# A nanobody against a RusA family endonuclease

The nanobody covers a face of β-strands, together with neighboring loops and helical segments, on a RusA family crossover junction endodeoxyribonuclease from Bacillota. Exposed hydrophobic side chains lie among acidic and basic ones across this surface. Every structure and outcome described here is a computed prediction, and none has been tested in the laboratory.

Target sequence: MIVTFIIEGEPHGKGRHRTTRTGHTYTPPKTVAYESKVKACYMERTIGEALQGPLKATIEAYYTIPKSRSKKVKEEMRKNLVRPTKKPDADNVSKSVLDALNGVAYKDDSSVVELIVNKYWADEGFVKVTLEEIY

Starting nanobody: QVQLAETGGGLVQPGGARTLSCAASESISNALLMGWYRQAPGKPRELVAEITLGGATKYGDSLKGRFTISRDNAANTVNLQMNNLAPEDTALYYCNAIFYLRGRILEYWGQGTQVTVSS

Backbone model:
Amino acid sequence: MIVTFIIEGEPHGKGRHRTTRTGHTYTPPKTVAYESKVKACYMERTIGEALQGPLKATIEAYYTIPKSRSKKVKEEMRKNLVRPTKKPDADNVSKSVLDALNGVAYKDDSSVVELIVNKYWADEGFVKVTLEEIY
Amino acid sequence: QVQLAETGGGLVQPGGARTLSCAASESISNALLMGWYRQAPGKPRELVAEITLGGATKYGDSLKGRFTISRDNAANTVNLQMNNLAPEDTALYYCNAIFYLRGRILEYWGQGTQVTVSS
Repeated sequence: MIVTFIIEGEPHGKGRHRTTRTGHTYTPPKTVAYESKVKACYMERTIGEALQGPLKATIEAYYTIPKSRSKKVKEEMRKNLVRPTKKPDADNVSKSVLDALNGVAYKDDSSVVELIVNKYWADEGFVKVTLEEIY
Repeated sequence: QVQLAETGGGLVQPGGARTLSCAASESISNALLMGWYRQAPGKPRELVAEITLGGATKYGDSLKGRFTISRDNAANTVNLQMNNLAPEDTALYYCNAIFYLRGRILEYWGQGTQVTVSS
């Protein structure tokens, strides 16, 4: 089985857990909101049972080309002659996506045995996720 | 609603070539990403090729340079040139597009065109 879905909006990385002065640990609100969005985008694409491991995950992160760049530079970015080297980092993006899908697309992201993360430019940011059962 | 129409499918002999074309009802200048997927009976749908608005391309792992995707902005189509076709390339080929319209990212699929490779 293979599932492909789109998460609209800029790629978002997983924030670290934070501790209040009273010792409580919490996840930053931006991370919670993004993970909820990832979950919703996945659930809109699928009906039925979770994927069964082992899995291959491919995450294509598209960062918005800054509007302030020259026409020549924007064209180079659209062609990916240059690639995004800005945050969030590839590993943080993959963490936010895969953690959000625990208990939804699969029981645990330990089922993901192959992970590919690519960073690209686009005129409007989004993330494309492909999950594939490998036999 | 955007409509995607695939053409160019049919029967082909092993070693043959085919060009698939995907015509869009909306200007593809608004398509952030377009591509081709295929699905053989009893197999999952897999990426064949995709192309960004700026012309950057990506291909499925198993295609080994036999396939080429291109955009034709004048014809408003995305084309897939397939060379050296083999029986394992037999599948229903789907056009896919991700548009940015009215502040929303919207995904569309075509109905598919059958490519059959047999002697």

Residues are numbered sequentially along each chain, without an antibody numbering scheme. Each trial mutates the working design, the best-ranked sequence up to that point, and is compared with it.

## The strand face and its charges

Trial 1 makes the mutation I98->Y in CDR3, where the isoleucine rests against target I6. The variant ranks about the same, and the working design keeps I98. Tyrosine also contacts I6, but the binder settles in a different position. Its I105 reaches I6, while binder L32 leaves target E124, binder P44 leaves target M1, and the salt bridge from binder D61 to target K56 breaks. The ring seems to be accommodated at no net benefit.

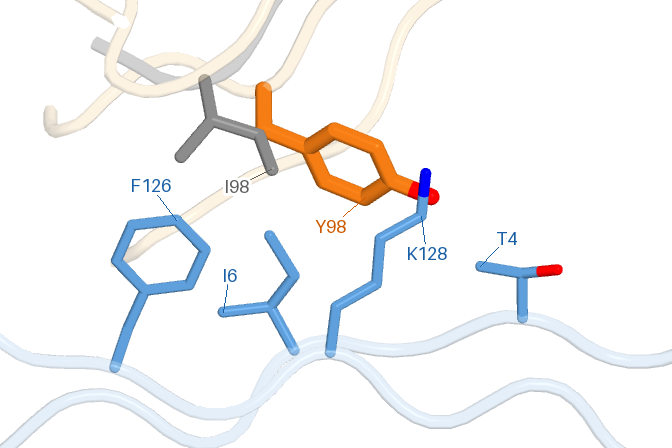
I98->Y near target T4, I6, F126 and K128, with the old side chain in gray, the new one in orange and target residues in blue. Here and below, any dashes link polar atoms that lie close in one sampled model; only those that persist from model to model count as bonds in the text.

Trial 2 tests E50->N in CDR2. The glutamate forms a salt bridge with target K128 but also lies near the like charge of target E60. The modelled interaction gets far weaker, and the mutation is dropped. No reliable binding position emerges for the variant. Asparagine is shorter and neutral, so the likely reading is that the bridge to K128 is worth more than any relief from repulsion by E60.

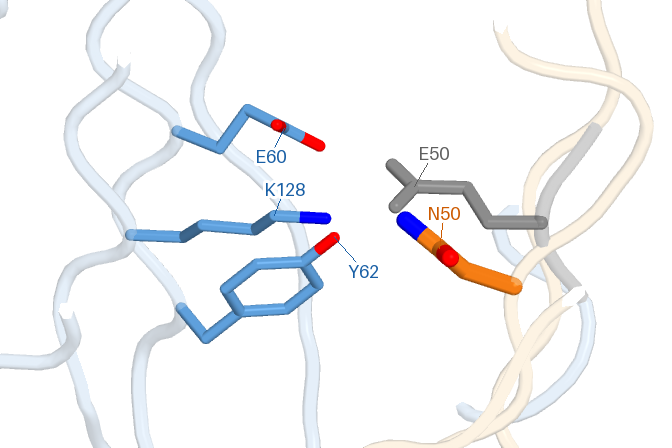
E50->N with target E60, Y62 and K128.

Trial 3 combines E50->L with E107->Y in CDR3, replacing the glutamates that pair with target K128 and R45, respectively. The combination is predicted to impair binding severely and is not kept. Again the binder cannot be placed with confidence. Losing the charge at position 50 could be enough, given trial 2, but the two mutations are not separated and the effect of tyrosine at 107 remains unknown.

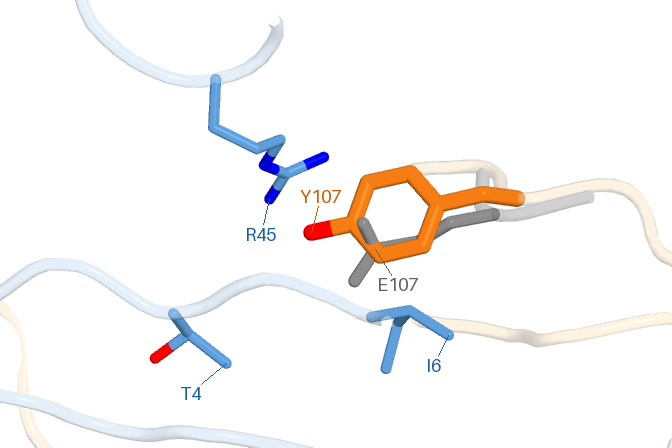
E107->Y with target T4, I6 and R45, the variant superimposed on the earlier design's pose.

## The CDR3 loop

In trial 4, L106->R replaces a leucine that has no consistent contact with the target. The variant ranks better and becomes the working design. Arginine finds no stable partner either, although binder I98 now touches target F126. The direct contacts do not explain the gain. A charged side chain may suit an exposed position better, or may subtly alter how the loop sits.

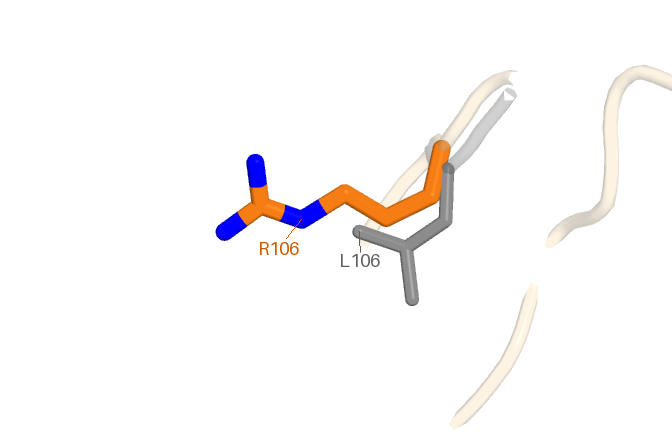
L106->R, with no target residue near enough to be drawn.

Trial 5 returns to position 98 with I98->V, shortening a side chain that now touches target I6 and F126. The modelled interface improves, and valine is carried forward. It keeps the I6 contact but not the one with F126, and a hydrogen bond that the previous design made from binder T52 to the backbone of target R78 disappears. These losses cannot account for the improvement. Since tyrosine brought no benefit here, the position appears to tolerate bulk without needing it.

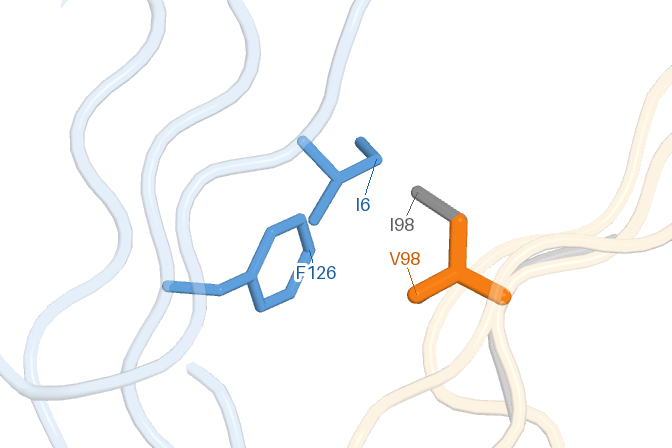
I98->V with target I6 and F126.

Trial 6 introduces Y100->R, where the tyrosine lies against target E124. This is predicted to impair binding, so Y100 stays. Arginine maintains the contact and adds a salt bridge to E124. Elsewhere, binder T52 regains its bond to target R78, and binder V98 and I105 touch target F126 and E124, respectively. However, the bridge from binder E107 to target R45 is lost, as is the contact of binder P44 with target I2. The new ion pair may be too exposed to repay those losses.

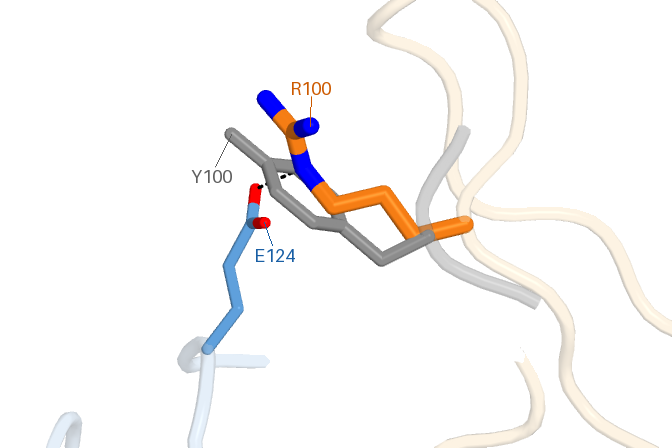
Y100->R with target E124.

## CDR1 and CDR2 over the sheet

Trial 7 makes L33->V in CDR1, where the leucine sits against the ring of target F126. The variant ranks far worse and is discarded. Its placement on the target is uncertain, so no new contacts can be assigned. Valine is hydrophobic too, but it is shorter and branches next to the backbone, and it probably cannot reproduce the fit of leucine against the ring.

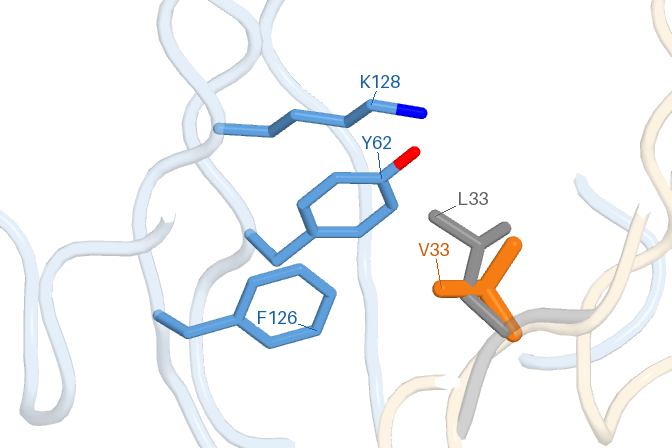
L33->V with target Y62, F126 and K128, the variant overlaid on the earlier design's pose.

The mutation in trial 8 is K58->Y, at a CDR2 lysine that forms a salt bridge with target E60. The modelled interface deteriorates sharply, and the lysine is retained. Tyrosine only grazes target Y120, and a contact gained between binder V98 and target F126 does not compensate. Besides pairing with E60, the lysine may offset the repulsion between that residue and binder E50, which a neutral ring could not do.

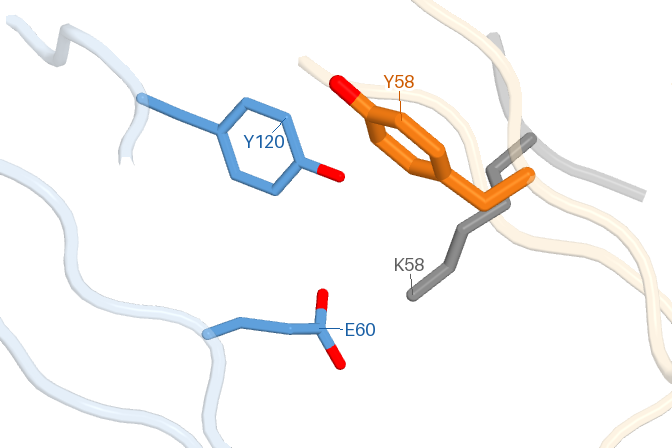
K58->Y with target E60 and Y120.

Trial 9 repeats E50->N, now in a design carrying R106 and V98. The glutamate still bridges to target K128 and lies close to target E60. Once more the variant ranks far worse, and E50 remains. As before, the prediction yields no dependable arrangement of the complex, suggesting that the CDR3 changes have not reduced the reliance on this salt bridge.

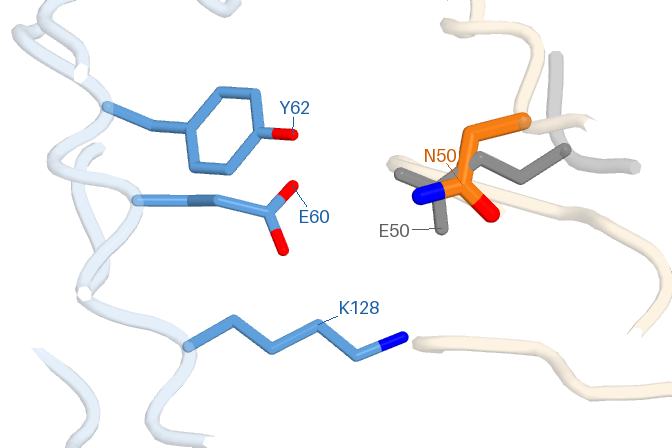
E50->N shown with target E60, Y62 and K128.

## The N-terminal strand and the loops beside the sheet

Trial 10 tests E107->M. In the working design this glutamate touches target I6 and forms a salt bridge with target R45. The modelled interaction gets stronger, and methionine joins the working design. It gives up the bridge but lies across target T4, F5, I6 and K128. In addition, binder L33 reaches target Y62, binder V98 touches target F126, and binder T52 bonds to the backbone of target R78. A flexible, nonpolar side chain plausibly covers this largely hydrophobic stretch of strand better than a carboxylate does.

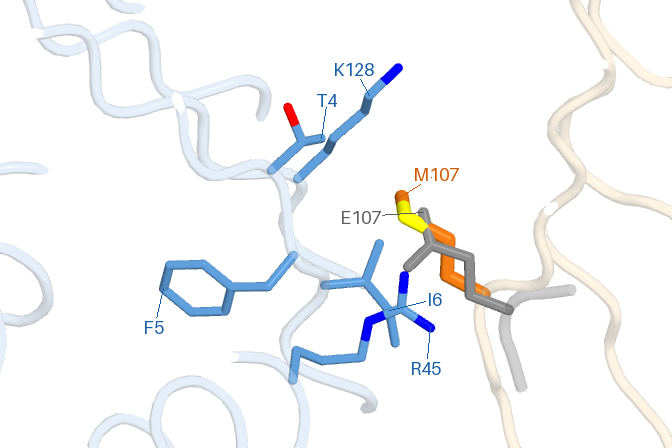
E107->M with target T4, F5, I6, R45 and K128.

Trial 11 pairs T52->N in CDR2 with I105->V in CDR3. The threonine hydrogen-bonds to the backbone of target R78. The isoleucine contacts target E8, E124 and F126, and makes a backbone hydrogen bond to E8. Together the mutations are predicted to improve binding, and both are kept. Each new residue preserves the interactions of the old one, and binder L53 gains a contact with target D123. A small adjustment in fit may be responsible, but neither mutation can be credited alone.

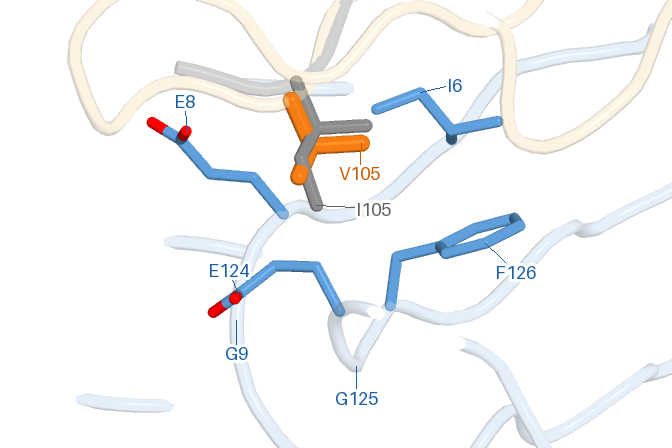
I105->V with target I6, E8, G9, E124, G125 and F126.

## Contacts from CDR2 and CDR1 to the sheet and its rim

Trial 12 puts an aromatic residue at position 50 with E50->Y, again replacing the partner of target K128 and neighbor of target E60. The modelled interface deteriorates greatly, and the variant is set aside. The binder moves, tyrosine makes no persistent target contact, and binder P44 loses target M1. Small polar, aliphatic and aromatic replacements have all appeared in much poorer variants, which points to the missing negative charge as the common cause.

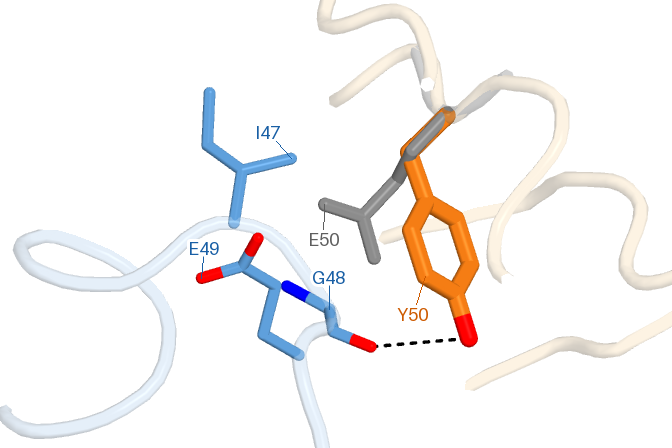
E50->Y with target I47, G48 and E49, the previous binder superimposed on the new pose.

In trial 13, G54->N adds a side chain to a CDR2 position that only brushes target R78 and K79. The modelled interaction becomes much weaker, so the glycine stays. Asparagine does contact R78, but binder A56 loses target N80 and binder V105 loses target E124. The side chain may hold the loop away from the target, or the turn may need a backbone conformation that glycine adopts most easily.

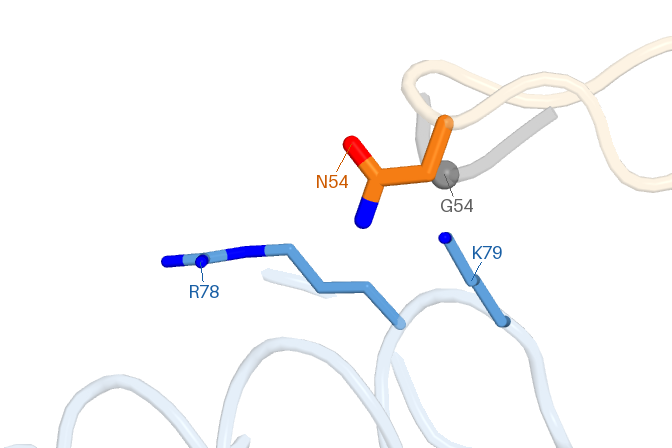
G54->N with target R78 and K79.

Trial 14 makes Y100->Q, at the tyrosine that rests on target E124. Predicted binding is essentially unchanged, and the working design keeps tyrosine. Glutamine maintains the contact and adds a hydrogen bond to E124. An aromatic ring thus seems unnecessary here. As with arginine in trial 6, an extra polar interaction with E124 brings no advantage, perhaps because water competes for it.

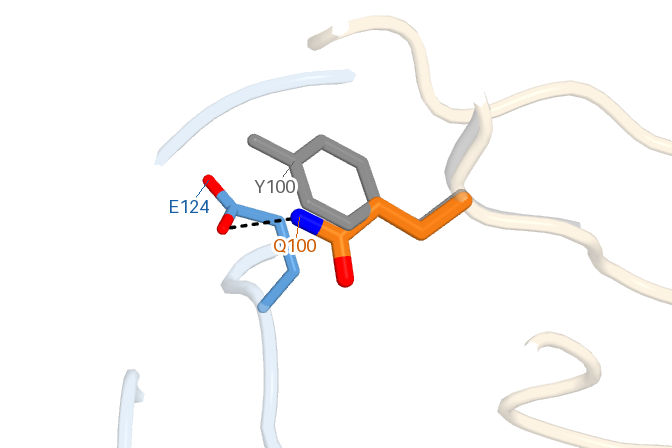
Y100->Q with target E124.

Trial 15 introduces N52->I, replacing the asparagine that hydrogen-bonds to the backbone of target R78. The result ranks far worse and is not adopted. Isoleucine contacts target Y62 instead, while binder L53 loses target D123 and binder A56 loses target K79 and N80. Threonine and asparagine can both offer a side-chain hydrogen bond, whereas isoleucine cannot, and its nonpolar bulk probably displaces CDR2 from this rim.

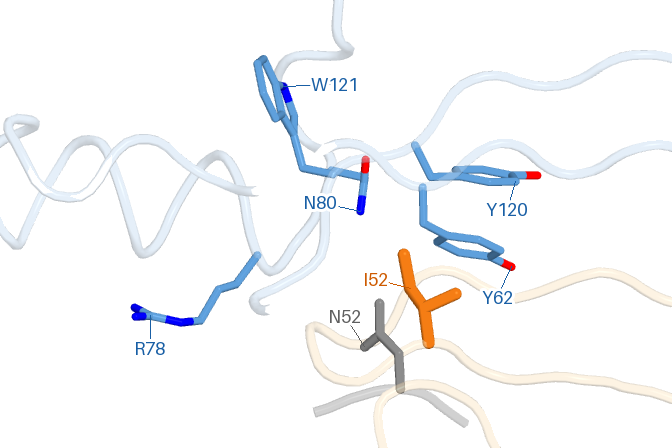
N52->I with target Y62, R78, N80, Y120 and W121.

Trial 16 tests L33->G, removing a side chain that now contacts both target Y62 and F126. The mutation is predicted to impair binding, and leucine is retained. Glycine has no lasting contact with the target, and binder P44 again loses target M1. Together with the valine result, this suggests that the aromatic patch needs the reach of leucine. The contacts do not explain why glycine costs less than valine did in an earlier design.

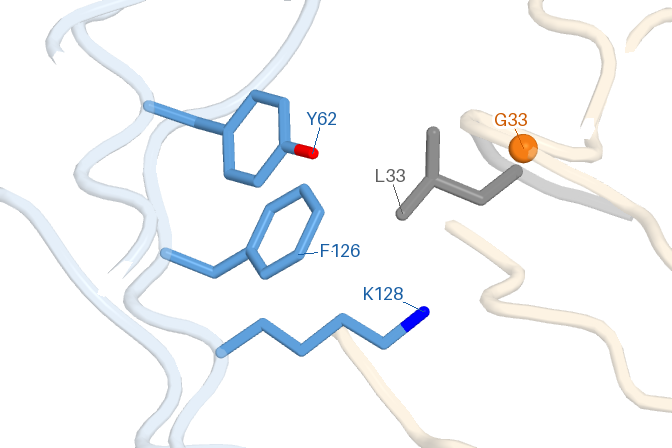
L33->G with target Y62, F126 and K128.

## The whole interface

The best design overall is the one from trial 11, which carries T52->N, I98->V, I105->V, L106->R and E107->M. It ranks far better than the starting nanobody, and its interface is predicted with confidence.

Final nanobody: QVQLAETGGGLVQPGGARTLSCAASESISNALLMGWYRQAPGKPRELVAEINLGGATKYGDSLKGRFTISRDNAANTVNLQMNNLAPEDTALYYCNAVFYLRGRVRMYWGQGTQVTVSS

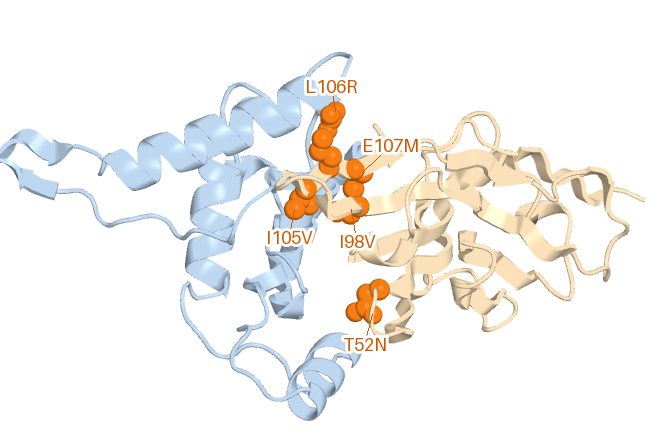
The final complex, with the target in pale blue, the binder in pale orange and side chains that differ from the start as orange spheres.

The predictions favor a binder that combines hydrophobic cover with specific charge pairs. Binder L32, L33, V98 and V105 gather around target F126, with L33 also reaching Y62, and M107 covers target F5 and I6. Leucine is preferred at 33, a compact aliphatic residue suffices at 98, and methionine ranks above glutamate at 107. Position 50 calls for an acid to meet target K128, which also hydrogen-bonds to binder Y37, and position 58 calls for a base to meet target E60.

At the rim, the predictions favor a small hydrogen-bonding residue at 52 for the backbone of target R78, and glycine at 54. Binder R104 forms a salt bridge with target E8, though it is never varied. Position 100 accepts tyrosine or glutamine, and 106 prefers arginine to leucine even though it ends up near the like charge of target R45. The changes to avoid are neutralizing 50 or 58, shortening 33, placing a branched hydrophobe at 52, adding a side chain at 54, and putting arginine at 100, where a new salt bridge comes with weaker predicted binding.